Biochemist: This site mixes greasy side chains with charged loops, so a binder must cover the former while replacing the water around the latter. The target is a PpiC domain-containing protein from a Verrucomicrobiota bacterium, and the binder is a nanobody, both numbered sequentially.

Target: MRQINAKRFITISPHMVEEYYQNHVRDFLQPDRVKLRMIYLAPESSPDVEATAKEVLSQVESGSDFSQLARKYSDYNRAGGGLFQDNNGWVERDGLKSELAEAAFQLRPGQASGIISLSTAQGAKAFYILQVEEVKKATVTPLSSIRDAIESTLVAAESEKVQKEWIDRLKRDAYIEKFL

Starting nanobody: QVQLVESGGGSVQAGGSLRLSCAASGNTSSIFATGWFRQAPGKEREGVAALDWIDRDTYYADSVKGRFTVSLDNAKNTVYLQMNSLKPEDTALYYCAADSRFLDDGYLDLERYDYWGQGTQVTVSA

Folding the sequences together gives this model.
């Protein structure tokens, strides 16, 4: 009953949809993202972890498969070939430590980083090597692809407004009759 | 999706010890940080201890330093909070939380964490 009454009086114009889109443009921004693999070498992973990092990087530069190197050497997600987060590897800049983000977001598809050295809280050095498989540049979702979703949002909001106004009118009408 | 289950809570006298466990399941390869939080009756939830899963760095609130130790068993995807020299002021509901972002800071901040357990009660009698 309520839903039928709300739909009967609701009209969403193209201009309303366009105005909503313009006023909410940040909600439709898709940020830069990279599909990332990471080889992490903990300070304890070998007697000379820096030498290990150089050997891994040498093999990457010689064309060895990065995911197989991760399965052999990495202390991070070894079984998954170093794939970053189980969101199929996709990460935004804001999902990474700043040093890793700077390296990752400068890479082209298929490219690996050099060795990135970061200190642990105990002062020991750990090493990272990154590979970007794919890049998705920042974009704004076009209005044409989300028009129906925006219309549904506006219908729902207007339906709630119309229902509230109808209830408020009933309350005023009841009050007036009581004093007549 | 990550699910967290706390266990190991209970009652103990002042000076005693308890070990809490936080078992993670689901997409555990997406976890980069786990934090322990507590909420005493009438107080706001506060950060107690935290651990970075990658470099194993640990973080503690001043009120628990030297008494509490956080650790990770990576094979079991389980984080532990060893609580020694317990005081009545440690009485609270203890929560574990997990974050899927690989960030530099905020390990004891509530806002960092996306996934939360149900909590386990710790009661310390005088």
């Amino acid at each position: 009953m309520r839903q039928i009454n709300a739909k009967r009086f609701i009209t969403i114009s193209p201009h309303m949809v366009e105005e909503y889109y313009q006023n909410h443009v940040r909600d439709f921004l898709q940020p830069d993202r990279v599909k990332l693999r990471m080889i992490y070498l903990a300070p304890e992973s070998s007697p000379d972890v820096e030498a290990t990092a150089k050997e891994v990087l040498s093999q990457v530069e010689s064309g060895s498969d990065f995911s197989q190197l991760a399965r052999k050497y990495s202390d991070y997600n070894r079984a998954g070939g170093g794939l970053f987060q189980d969101n199929n590897g996709w990460v935004e800049r804001d999902g990474l430590k700043s040093e890793l983000a700077e390296a990752a977001f400068q890479l082209r598809p298929g490219q690996a980083s050099g060795i990135i050295s970061l200190s642990t809280a105990q002062g020991a050095k750990a090493f990272y090597i990154l590979q970007v498989e794919e890049v998705k540049k920042a974009t704004v979702t076009p209005l044409s692809s989300i028009r129906d979703a925006i219309e549904s949002t506006l219908v729902a909001a207007e339906s709630e407004k119309v229902q509230k106004e109808w209830i408020d009118r009933l309350k005023r009408d009841a009050y007036i009759e009581k004093f007549l | 999706q990550v699910q967290l289950v706390e266990s190991g809570g209970g009652s103990v006298q002042a000076g005693g010890s308890l070990r809490l466990s936080c078992a993670a399941s689901g997409n555990t390869s997406s976890i980069f940080a786990t934090g322990w939080f507590r909420q005493a009756p009438g107080k706001e939830r506060e950060g107690v201890a935290a651990l970075d899963w990658i470099d194993r760095d640990t973080y503690y609130a001043d009120s628990v330093k030297g008494r509490f130790t956080v650790s990770l068993d990576n094979a079991k995807n389980t984080v532990y909070l060893q609580m020694n020299s317990l005081k009545p002021e440690d009485t609270a509901l203890y929560y574990c939380a997990a974050d899927s972002r690989f960030l530099d800071d905020g390990y004891l901040d509530l806002e960092r964490y996306d996934y939360w357990g149900q909590g386990t009660q710790v009661t310390v009698s005088a």

Structural biologist: All structures and outcomes here are model predictions, plausible but untested.

Biochemist: What does the nanobody replacement set S30D/L103Y/Y107L do?

Structural biologist: It ranks worse than the start. Originally, S30 in CDR1 rests against target Q85, while in CDR3 the L103 backbone hydrogen-bonds to target K97 and Y107 grazes that lysine. The variant cannot be placed reliably, so its contacts are unknown.

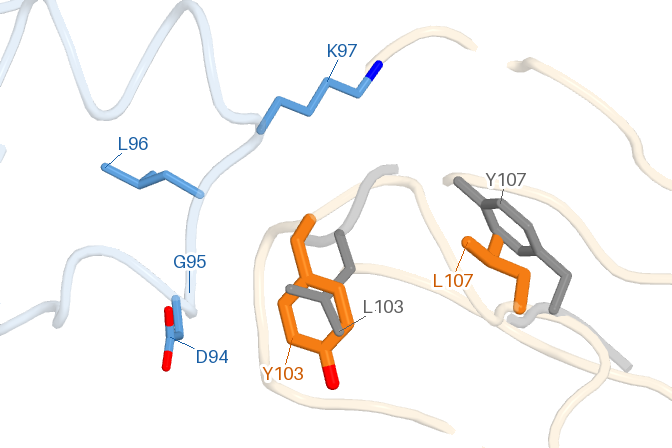
L103Y and Y107L near target G95, L96 and K97, with old side chains gray, new ones orange and target residues blue. Only one of the repeated predictions is pictured each time, with dashes for its possible hydrogen bonds; the text counts only contacts that most of the models share.

Biochemist: And S30A/D52Y/R101N?

Structural biologist: The calculation disfavors it, leaving the pose uncertain. Tyrosine cannot keep the salt bridge from D52 in CDR2 to target K97, but S30 and R101, which lies against target G95, change too, so blame is unclear.

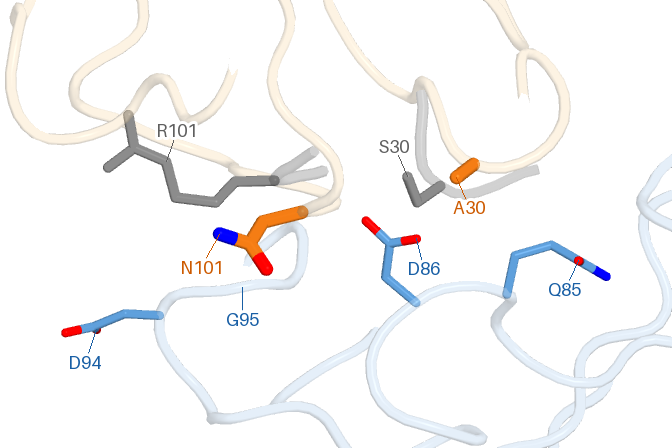
S30A and R101N beside target Q85, D86, D94 and G95.

Biochemist: What about S29D/D57E?

Structural biologist: The modelled interaction gets weaker, with no dependable pose. The S29 backbone hydrogen-bonds to target Y76, and D57 in CDR2 to the target's A121 backbone. Glutamate keeps the charge but might overreach.

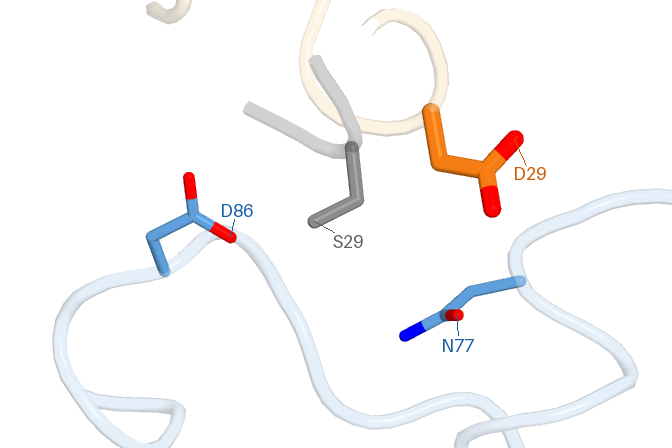
S29D with target N77 and D86.

Biochemist: How does S30G/F102L fare?

Structural biologist: It ranks better and becomes the working design. In CDR3, leucine keeps the phenylalanine's contacts with target M38, K97 and L100 and its backbone hydrogen bonds to G95 and K97, trading F84 and Y128 for L96. G30 only skims target Q85 and D86, and L103 loses its backbone bond. Leucine may fit this hydrophobic patch more comfortably, though neither replacement is isolated.

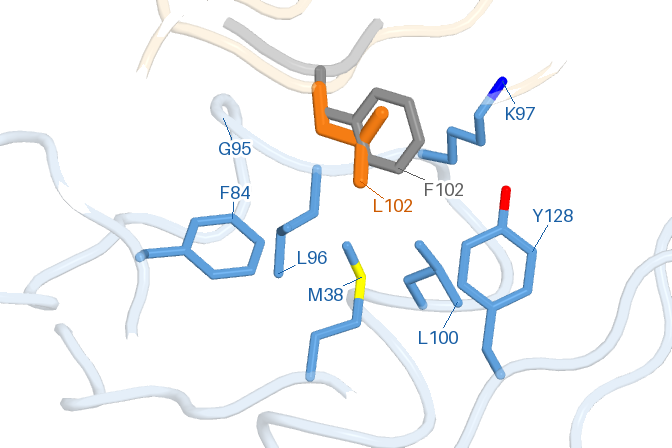
F102L among target M38, F84, L96, K97, L100 and Y128.

Biochemist: From there, F32A/D57G/S100G?

Structural biologist: That ranks far worse, without a credible pose. The trimming removes the F32 ring from target Y76 and F84, the D57 carboxylate from A121, and the S100 hydroxyl from D86. Any of these losses could matter.

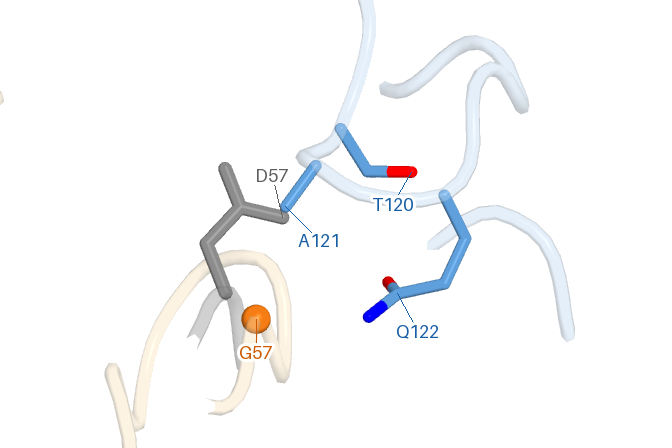
D57G beside target T120, A121 and Q122.

Biochemist: What happens with D57N alone?

Structural biologist: The modelled interaction becomes much weaker, and the placement is unresolved. Asparagine has nearly the same size, so the bond to the target's A121 backbone probably depends on a charged acceptor.

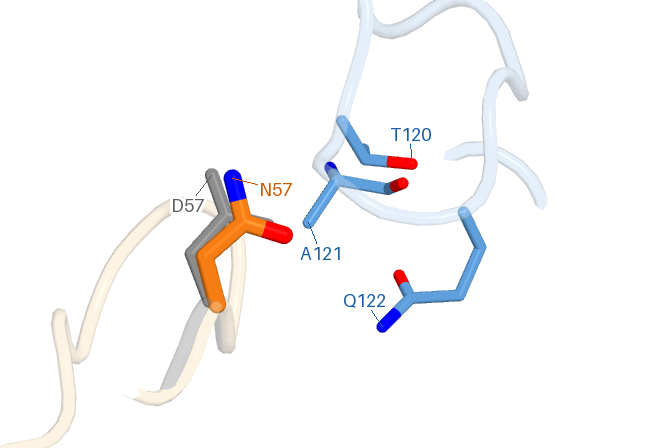
D57N, overlaid on the earlier design's pose, near target T120, A121 and Q122.

Biochemist: And Y107L alone?

Structural biologist: It is strongly disfavored, with no trustworthy pose. Y107 only brushes target K97, so contacts don't explain this. Perhaps its ring supports the shape of CDR3.

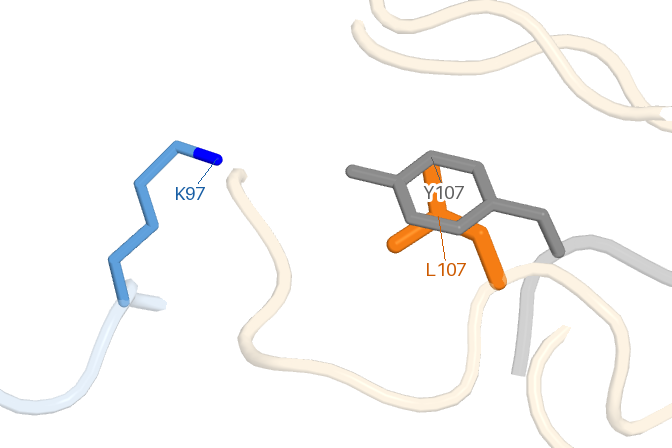
Y107L next to target K97.

Biochemist: What does I54L do?

Structural biologist: The modelled interaction gets much stronger, and this is the new working design. Isoleucine in CDR2 touches target Y40, Y76 and Y128, with a backbone hydrogen bond to Y40. Leucine keeps only the packing against Y40 and Y76, while the nanobody's D55 gains contact with target T120. Moving the branch away from the backbone may let the loop settle, but the contacts hardly account for so large a gain.

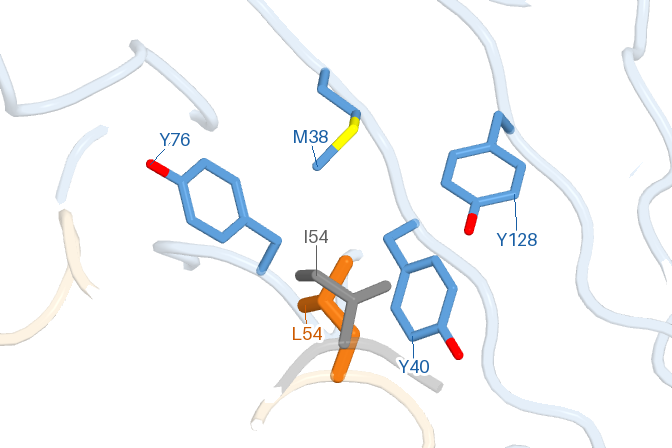
I54L among target M38, Y40, Y76 and Y128.

Biochemist: Next, G30R/L102S?

Structural biologist: It ranks much worse and has no settled pose. Arginine adds bulk where glycine skims target Q85, and serine is probably too small and polar to cover target M38 and L100 as leucine does.

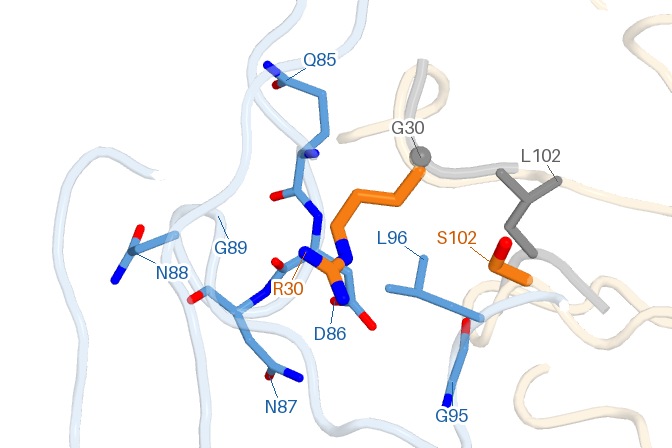
L102S and G30R, overlaid on the earlier design's pose, with target Q85, D86, G95 and L96.

Biochemist: What about S29M/D57S/D104R?

Structural biologist: The calculation heavily disfavors it. Arginine might seem attractive because D104 in CDR3 sits near the target's acidic E99, but D104 also lies against the positive K97. The D57 carboxylate goes too, and S29, by target Y76 and Q85, becomes bulkier. Without a reliable pose, the cause stays open.

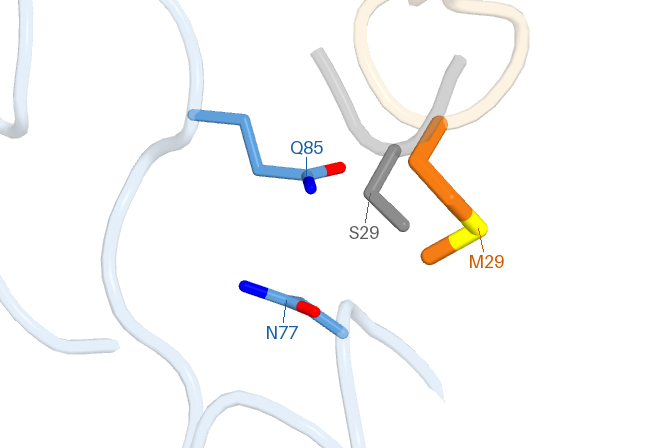
S29M near target N77 and Q85.

Biochemist: And L102D/L103I/D104G?

Structural biologist: Its predicted interaction is far weaker, its position uncertain. These residues run along the target's G95 to K97 stretch. A charge at 102 would likely be costly to bury against M38 and L100, and the other replacements could disturb the backbone pairing.

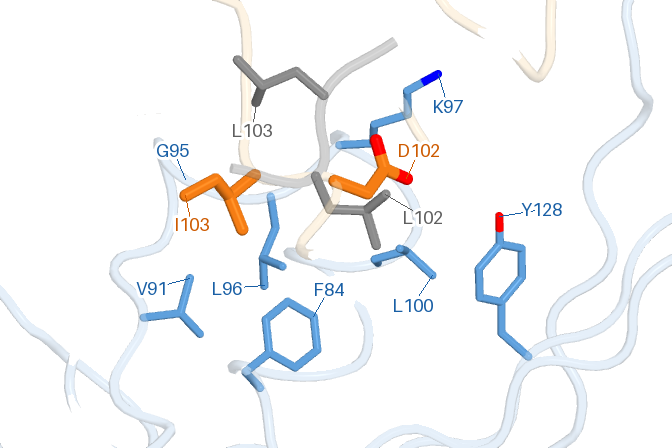
L102D and L103I with target F84, G95, L96, K97 and L100.

Biochemist: How about L54M/L102N?

Structural biologist: This design ranks far worse, with no convincing placement. Flexible methionine replaces the leucine against target Y40 and Y76, and a polar amide replaces the one against M38 and L100. I suspect the amide, but the effects cannot be separated.

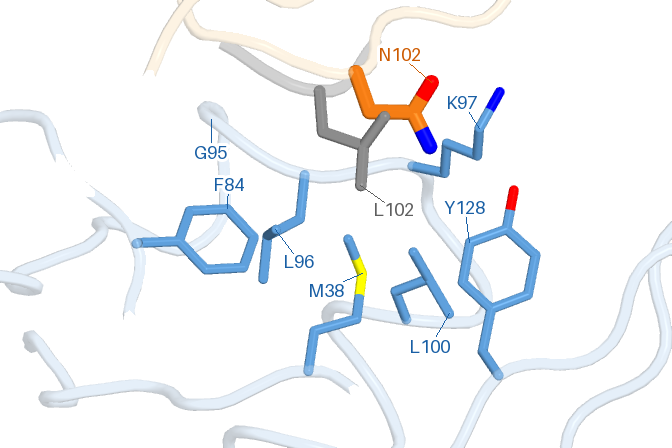
L102N, overlaid on the earlier design's pose, among target M38, F84, K97 and L100.

Biochemist: What comes of S29G/G30S/D55T?

Structural biologist: It is favored and takes over as the working design. The backbone hydrogen bond at 29 switches from target Y76 to Q85, and the restored S30 lies against Q85 and D86. T55 leaves target T120 and lightly touches Y40 and Y128. Elsewhere, L54 reaches target M38, D57 meets T120, and L103 regains its backbone bond to K97. The loops seem to reseat together, so no single replacement earns the credit.

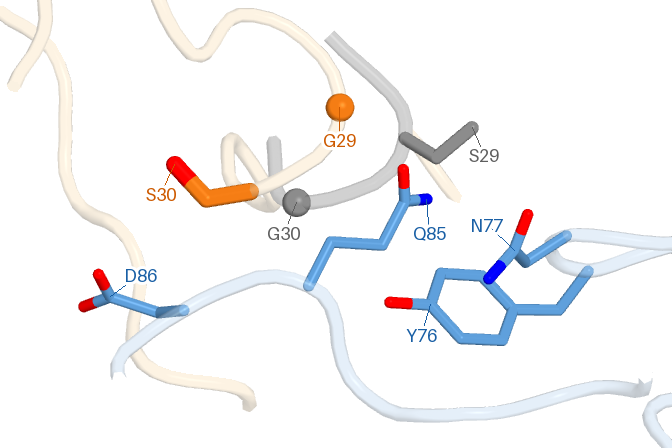
S29G and G30S with target Y76, N77, Q85 and D86.

Biochemist: And Y107H?

Structural biologist: The ranking is essentially unchanged, so tyrosine stays. Histidine loses the faint touch on target K97. Since leucine is disfavored here, a flat ring may matter more than that contact.

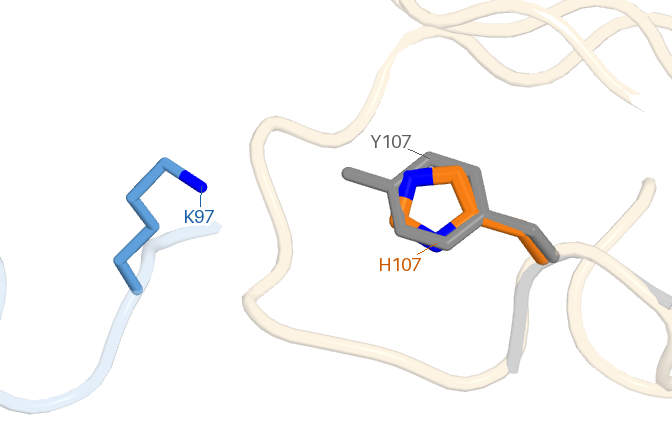
Y107H beside target K97.

Biochemist: What about F32L/Y107V?

Structural biologist: The modelled interaction weakens sharply. L32 keeps target Y76 but loses F84, and V107 makes no lasting target contact. The nanobody's L54 and L102 also lose target M38 and L100, respectively. Removing either ring could be responsible.

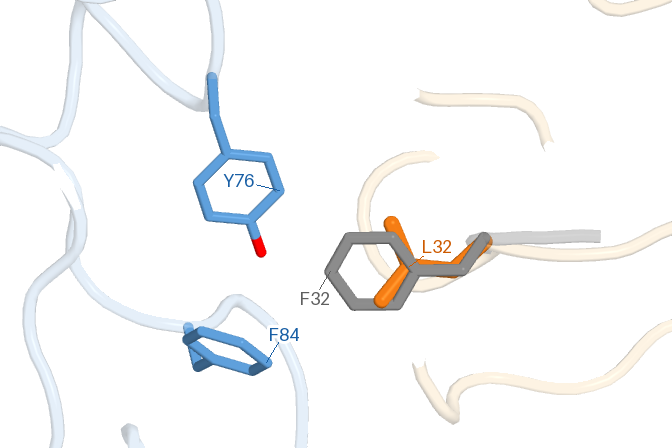
F32L with target Y76 and F84.

Biochemist: And S30K/L103Y/D104N?

Structural biologist: It ranks far worse. K30 gains a salt bridge to target D86, and N104 keeps the hydrogen bonds to target S98 without a like charge near E99. However, Y103 shifts toward target D94, losing L96 and the backbone bond to K97. L102 gains a backbone bond to target L96 but loses L100, and the nanobody's N27 loses its bond to Q85. These losses may outweigh the better charge pairing.

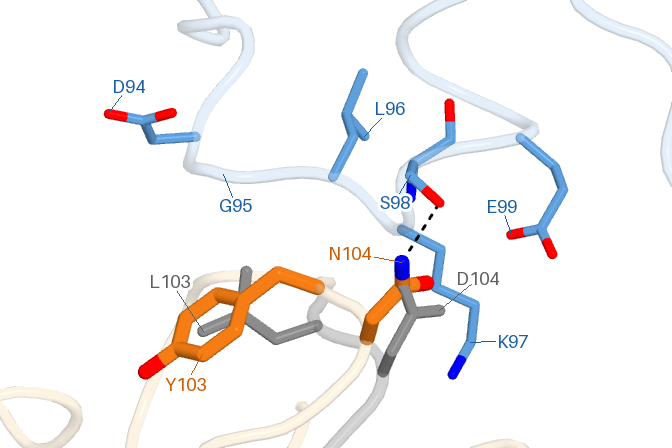
D104N and L103Y along target D94 to E99.

Biochemist: Which design is best overall?

Structural biologist: The one carrying S29G/I54L/D55T/F102L, with serine back at 30. It ranks far better than the start, and its interface is confidently predicted.

Final nanobody: QVQLVESGGGSVQAGGSLRLSCAASGNTGSIFATGWFRQAPGKEREGVAALDWLTRDTYYADSVKGRFTVSLDNAKNTVYLQMNSLKPEDTALYYCAADSRLLDDGYLDLERYDYWGQGTQVTVSA

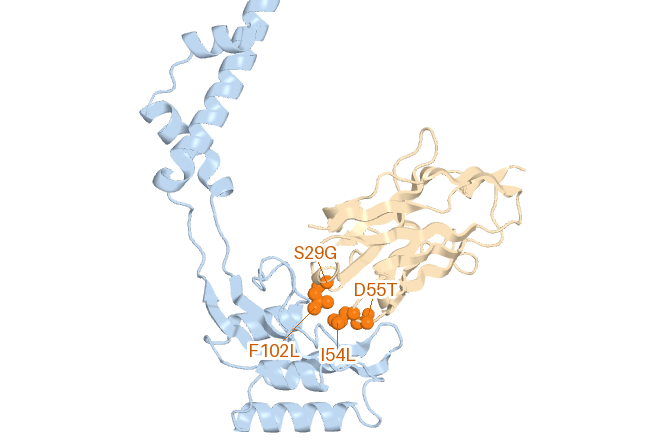
The whole final complex, with the target pale blue, the binder pale orange and side chains that differ from the start as orange spheres.

Biochemist: So what does this target want from a binder?

Structural biologist: The predictions favor a hydrophobic center: leucine at 54 against target M38, Y40, Y76 and Y128, leucine at 102 against M38, F84 and L100, and phenylalanine at 32 against Y76 and F84. Around it, they favor aspartate at 57 for the target's A121 backbone, backbone bonds from L102 and L103 to G95 and K97, and small residues at 29 and 30 beside Q85 and D86. The binder's S100 and D104 add hydrogen bonds to target D86 and S98.

The clearest things to avoid are asparagine at 57 and leucine at 107, where a ring seems preferred. Designs with polar residues at 102, tyrosine at 103 or long side chains at 29 or 30 are also disfavored, though those replacements always come with others.